Mutating a minibinder against ribosomal protein uL30

The target is the large ribosomal subunit protein uL30 from the TACK group of archaea.

Target sequence: MNRKCILAIRIRGEINSPRRVRDTLRMLRMDRNMTATLLDDRPEYKGMLQKAKDYITWGEPNLDMVRLILKKRGRLVGDHPINEDSLSSLGYEDIGALAKALHDGDLEYHKLEGVKPFFRLHPPSKGFKRTIKRPYLSRGELGYRGEAINELAKRMC

Starting binder sequence: QDPLGRRLAKRYAAMAEEYSHAQLFNMIVDDGGIEEFDMTEEELAEYSVADLAFAYVALEQNLAEQ

Backbone model:
């Protein structure tokens, strides 16, 4: 596969949001504020990101960021960290191998058996530098931010 | 009828002006924020008053959405 990996993070609560937005956040597995998920750049996901753009930010994570979020925030069903036994059962030697497969678009994160298809994060250390009411490209924090997602995500792991 | 973003921003600012760092820190811990955000008290203590206010509102929203 040659699709790009996308990291998406929900940074606003959904109270009083339209039903279509709430449904989209649920389909993206972002049921709570400060939740992240790994996607790819297929048109369907891009459409979903645009529908929920006033509540989320997203971009292309580098390999180091994918490795970090898996290590720090990856959880098995049952809420235990991803471990060596689970990786072997999935066919991966270590976290690095899994991270590379996800980063390169060879694997869809939500299809991993026994792994929660989302990441719980904390609010960013040192906060948001800009408003969460405007898009990133318009001096805010929402929507597409490209590789700038890496800096933000690192502060939320 | 989308004043939602304005109300949240006003709420963040009001809390940062009304409550001290210690008050917001304790409110977050007491309401289960350490577990919700899977962080340590040491990490949370390093947040500014403004960032604690944001964190508390985020926690409050998650609790309300259950």
């Amino acid at each position: 596969m040659n699709r790009k990996c996308i990291l998406a993070i929900r940074i606003r609560g959904e109270i009083n949001s339209p039903r279509r937005v709430r449904d989209t956040l649920r389909m993206l597995r972002m049921d709570r504020n400060m939740t992240a998920t790994l996607l790819d750049d297929r048109p369907e996901y891009k459409g979903m990101l645009q529908k929920a753009k006033d509540y989320i930010t997203w971009g292309e994570p580098n390999l180091d960021m994918v490795r970090l979020i898996l290590k720090k925030r990856g959880r098995l069903v049952g809420d235990h960290p991803i471990n060596e036994d689970s990786l072997s059962s999935l066919g991966y030697e270590d976290i690095g191998a899994l991270a590379k497969a996800l980063h390169d678009g060879d694997l869809e994160y939500h299809k991993l058996e026994g792994v929660k298809p989302f990441f719980r994060l904390h609010p960013p250390s040192k906060g948001f530098k800009r408003t969460i009411k405007r898009p990133y490209l318009s001096r805010g924090e929402l929507g597409y931010r490209g590789e700038a997602i890496n800096e933000l995500a690192k502060r939320m792991c | 009828q989308d004043p939602l973003g304005r109300r949240l921003a006003k709420r963040y600012a009001a809390m940062a002006e009304e409550y001290s760092h210690a008050q917001l820190f304790n409110m977050i811990v007491d309401d289960g924020g350490i577990e919700e955000f899977d962080m340590t008290e040491e990490e949370l203590a390093e947040y500014s008053v403004a960032d604690l206010a944001f964190a508390y509102v985020a926690l409050e929203q998650n609790l309300a959405e259950q």

All structures and binding effects here are computed estimates, still to be confirmed by experiment.

The first candidate pairs E36W with F37M in the binder's third helix, and computed binding goes down sharply. In the starting design, Glu36 forms a salt bridge with target Arg32, while Phe37 rests against target Met34, His122 and Pro123 and makes a backbone hydrogen bond to Arg73. The mutant cannot be placed reliably on the target, and either the lost charge or the lost ring could be responsible. The starting design remains the incumbent, the best design so far and the basis for the next candidate.

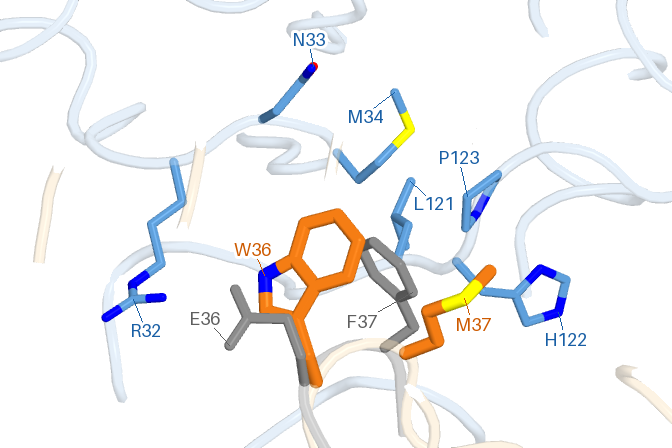
E36W and F37M overlaid on the incumbent's pose, with old side chains gray, new ones orange and target residues, including Arg32, Met34 and His122, blue. Here and below, any dashes link polar atoms that lie close in one sampled model; the text follows the consensus of the predictions, so the two can differ.

Combining E36P and D38N is predicted to be strongly deleterious. This removes the charges behind two salt bridges, from binder Glu36 to target Arg32 and from binder Asp38, in a loop, to target Arg75. Proline may also distort the third helix. No dependable pose emerges to separate these explanations.

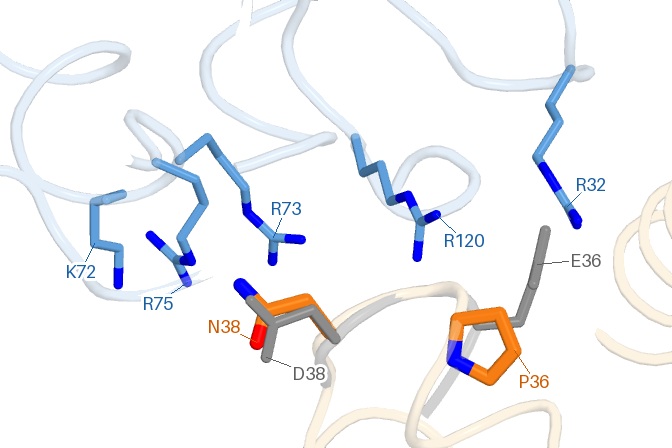
E36P and D38N overlaid on the incumbent's pose near target Arg32, Arg73 and Arg75.

F37A alone is expected to give a much weaker binder. Alanine keeps the backbone that bonds to target Arg73 but lacks the ring that covers Met34, His122 and Pro123. The binder's placement becomes uncertain, suggesting that this packing helps anchor it.

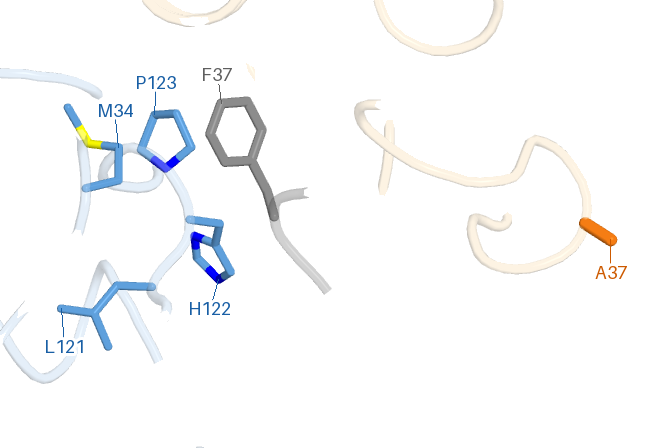
F37A overlaid on the incumbent's pose beside target Met34, His122 and Pro123.

The loop mutation D38S is predicted to be neutral. Serine gives up the salt bridge to target Arg75 and retains the backbone hydrogen bond to Arg73, so the charge seems dispensable. That casts suspicion on proline in the earlier pair, although asparagine need not behave like serine. With nothing gained, the incumbent keeps Asp38.

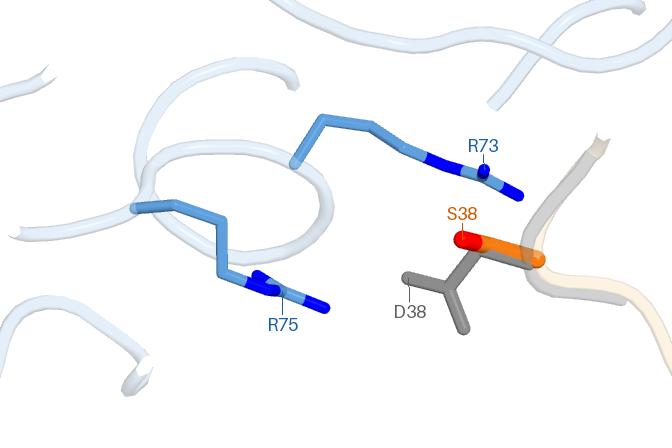
D38S beside target Arg73 and Arg75.

Together, L4E and F37M are predicted to weaken binding greatly. Leu4, in the binder's first helix, lies against target Tyr55, and glutamate puts a charge in place of that nonpolar contact. Methionine again replaces a flat ring with a flexible chain. No clear pose results. F37M is shared by two poor candidates, but neither isolates it.

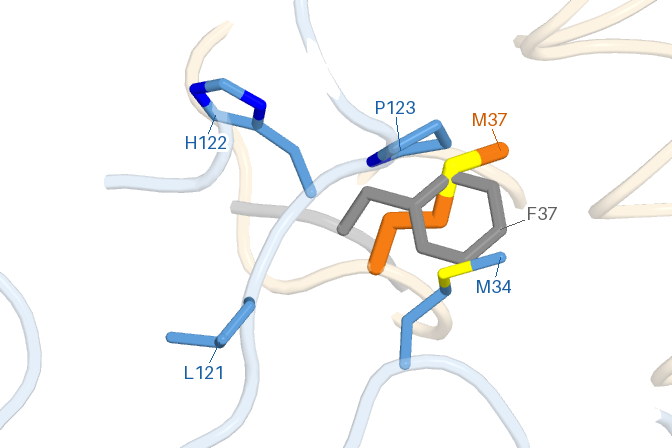
F37M with target Met34, His122 and Pro123.

With Y47A, computed binding goes far down. From a binder loop, Tyr47 hydrogen-bonds to target His122 and the backbone of Pro123, and lies along Pro123, Pro124 and Ser125. Aromatic rings pack well against proline. Alanine offers neither ring nor hydroxyl, which probably explains why the model no longer settles on a bound arrangement.

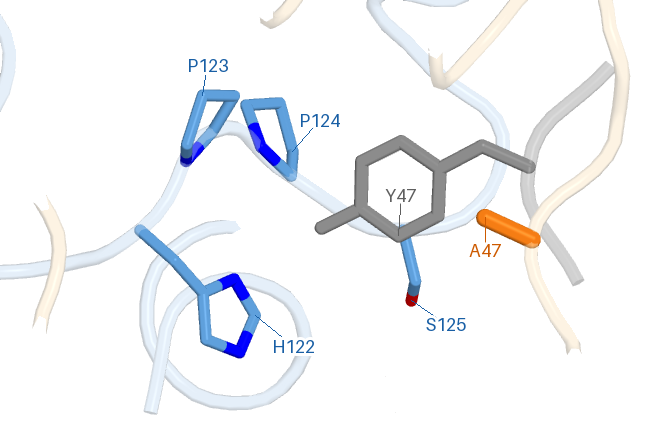
Y47A beside target His122, Pro123, Pro124 and Ser125.

The candidate carrying D38Q and E65A is expected to be a weaker binder. Glu65, in the binder's fifth helix, has mixed surroundings: it forms a salt bridge with target Arg10 and hydrogen-bonds to the backbone of Glu14, but also sits against that residue's like charge. Alanine drops the charge and most of the side chain, while binder Gln38 cannot form a salt bridge with target Arg75. The pose is uncertain, and the decline cannot be assigned to either mutation.

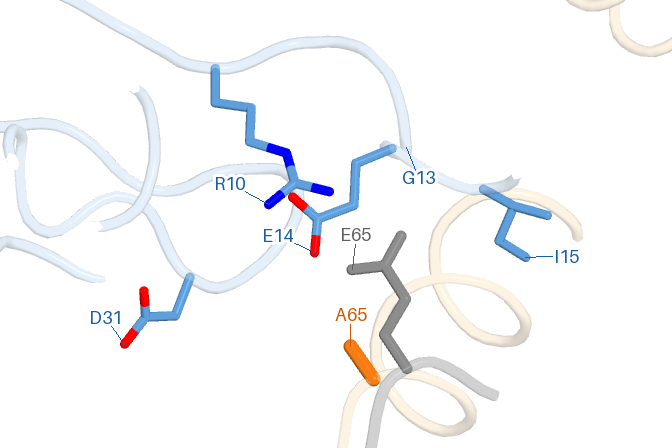
E65A overlaid on the incumbent's pose near target Arg10, Glu14 and Ile15.

Y47S is predicted to be highly deleterious. Serine has a hydroxyl, but is probably too short to reach tyrosine's hydrogen-bond partners or cover the target's two prolines. As with alanine, no convincing complex is modelled.

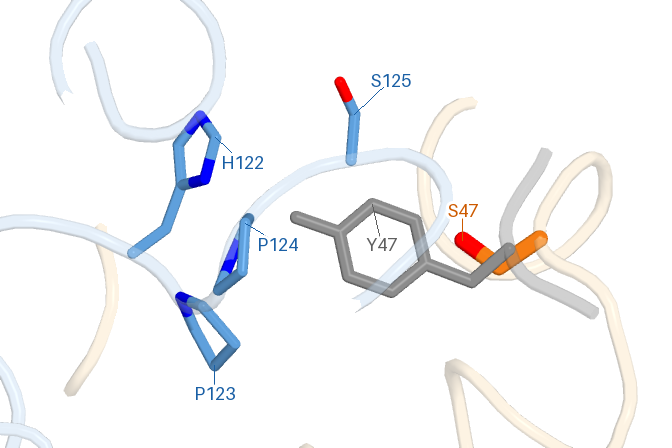
Y47S with target His122 through Ser125.

When F37L is introduced, computed binding goes down steeply. Leucine is hydrophobic and fairly large, yet it too leaves the binder without a reliable placement. The target patch of Met34, His122 and Pro123 appears to favor phenylalanine's broad, flat face over a branched side chain.

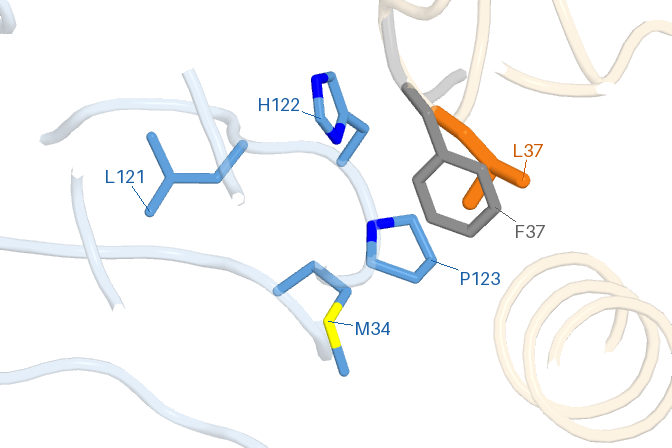
F37L overlaid on the incumbent's pose beside target Met34, His122 and Pro123.

F54W, in the fifth helix, is predicted to weaken binding severely. Binder Phe54 nestles among target Met34, Pro123 and Phe128. Tryptophan preserves aromatic character, but its larger ring system may not fit that space. Without a trustworthy pose, crowding remains an inference.

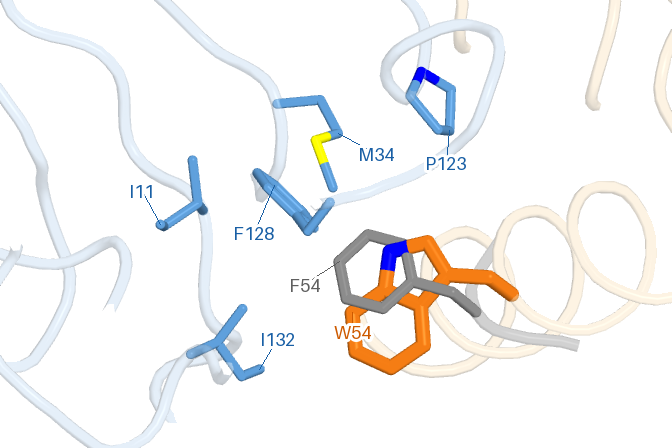
F54W among target Met34, Pro123, Phe128 and Ile132.

The pairing of A9E and E65M is predicted to be beneficial. In the first helix, Ala9 simply touches target Lys133. Glu9 adds a salt bridge to that lysine, hydrogen bonds to target Thr131 and the backbone of Ile132, and packing against Ile132, though binder Tyr12 loses its contact there. Met65 gives up glutamate's salt bridge and hydrogen bond, but lies against target Glu14 without charge repulsion. Either mutation could contribute, and both are carried into the new incumbent.

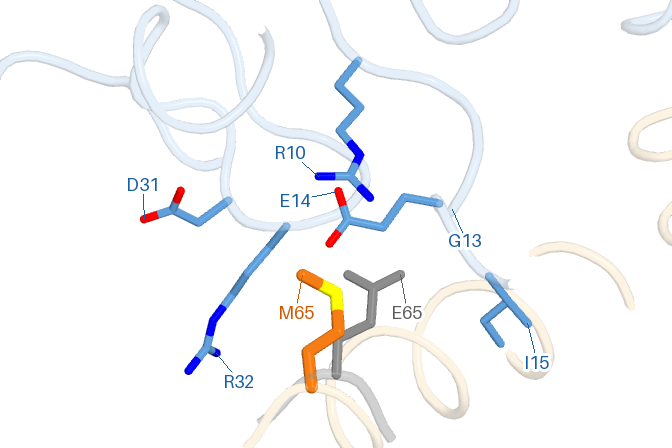
E65M near target Arg10, Glu14 and Ile15.

Adding Y47L and A55M is expected to make a far weaker binder. Leucine cannot reproduce tyrosine's hydrogen bonds to target His122 and Pro123. Ala55, in the binder's fifth helix, already touches Pro123, so methionine may crowd it. The complex is poorly defined, and the two effects cannot be separated.

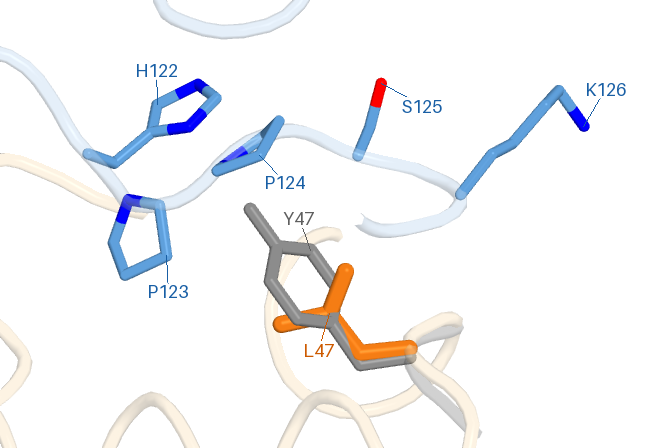
Y47L overlaid on the incumbent's pose along target His122 through Lys126.

For R7Q with Y47Q, computed binding goes down by a wide margin. Arg7, in the binder's first helix, only grazes target Asn16, whereas Tyr47 is closely engaged with the target loop. Glutamine can hydrogen-bond but has no ring to lay against proline. No firm pose is found, and the earlier single mutations make the loss of Tyr47 the likelier cause.

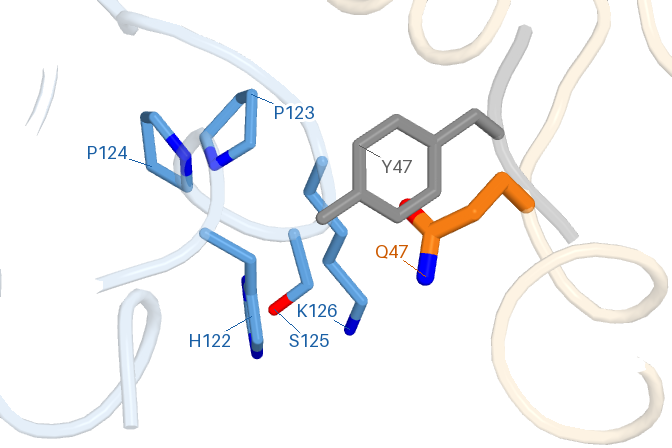
Y47Q along target His122 through Lys126.

K10A and Q23E, in the first and second helices, are together predicted to strengthen binding. Neither position holds a steady contact with the target before or after. Elsewhere, binder Leu4, Gln61 and Ala64 gain packing against target Glu14, Gly13 and Ile15, respectively. A more negative binder may suit this basic target surface, but direct contacts at the mutated positions do not explain the result. This candidate becomes the incumbent.

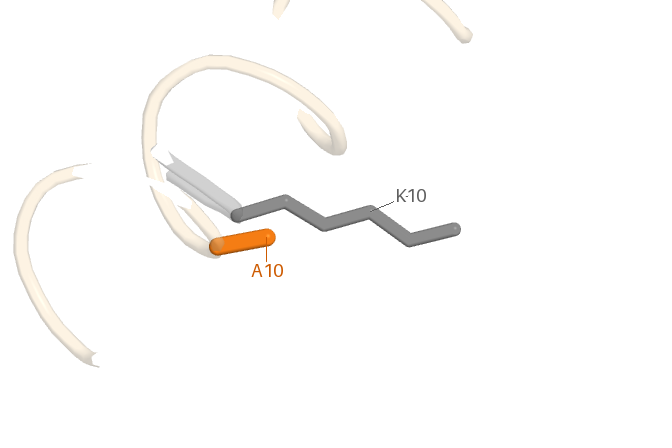
K10A, with no target residue close enough to be drawn.

L8R is predicted to be strongly deleterious. In the incumbent's first helix, Leu8 lies against target Arg12, so arginine would bring two positive charges together. Consistent with repulsion, the pose shifts and Arg8 only brushes target Ile15. The binder also loses the salt bridge from its Asp2 to Arg12, the packing of its Leu4 against Glu14 and the hydrogen bond from its Glu9 to Thr131. Leu8 stays.

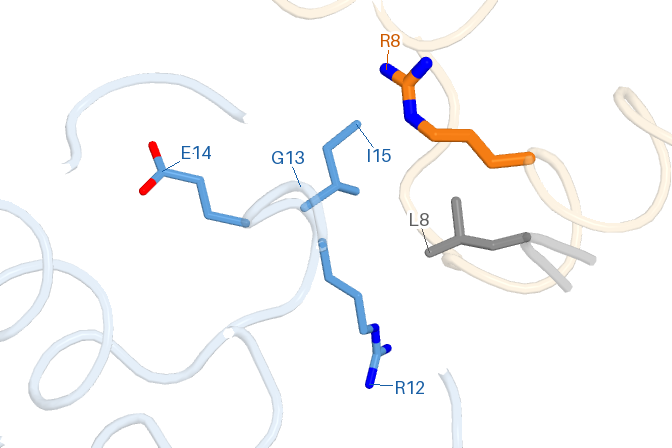
L8R near target Arg12, Glu14 and Ile15.

With R6E, computed binding goes up. Arg6, also in the first helix, makes only glancing contact with the like-charged target Lys133. Glu6 packs against that lysine and forms a salt bridge with it, plausibly turning repulsion into attraction. The mutation is kept.

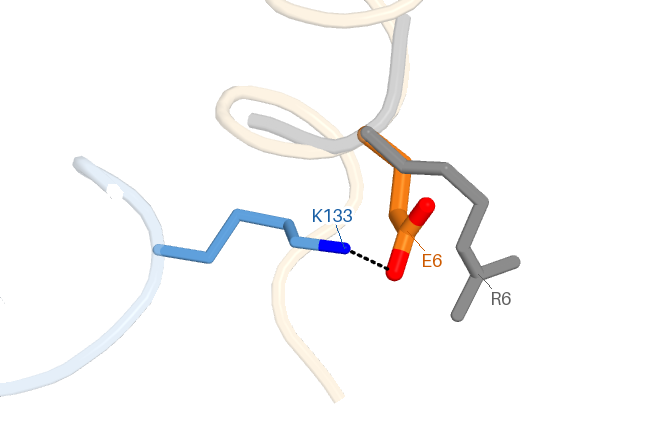
R6E beside target Lys133.

The best design overall carries R6E, A9E, K10A, Q23E and E65M. It is expected to be a much stronger binder than the starting design, and its interface is modelled with confidence.

Final binder sequence: QDPLGERLEARYAAMAEEYSHAELFNMIVDDGGIEEFDMTEEELAEYSVADLAFAYVALEQNLAMQ

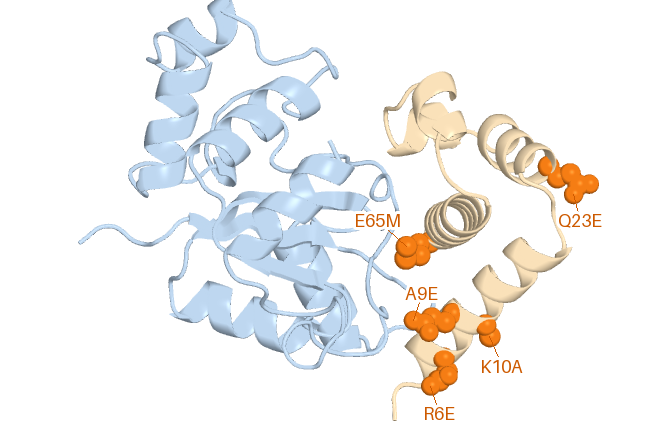
The whole final complex, with the target pale blue, the binder pale orange and side chains that differ from the start as orange spheres.

The predictions favor a binder that gathers three aromatic residues around target Pro123: Phe37, which also meets Met34 and His122; Tyr47, which combines ring packing with hydrogen bonds; and Phe54, which reaches Met34 and Phe128. Every candidate that replaces one of them fares much worse, even with substitutes as similar as leucine at 37 or tryptophan at 54. Keeping binder Leu4, Glu36 and the small Ala55 is prudent, though none is tested alone. Position 38 tolerates serine, which preserves its backbone bond to target Arg73.

Around this core, the predictions favor acidic side chains facing target Lys133, most clearly at binder position 6 and probably at 9, and a nonpolar leucine at 8 against target Arg12. Binder Ala10, Glu23 and Met65 are supported only as members of pairs, with Met65 resting against target Arg10 in the final model. The changes to avoid are trimming or enlarging the aromatic anchors and placing positive charge beside target Arg12 or Lys133.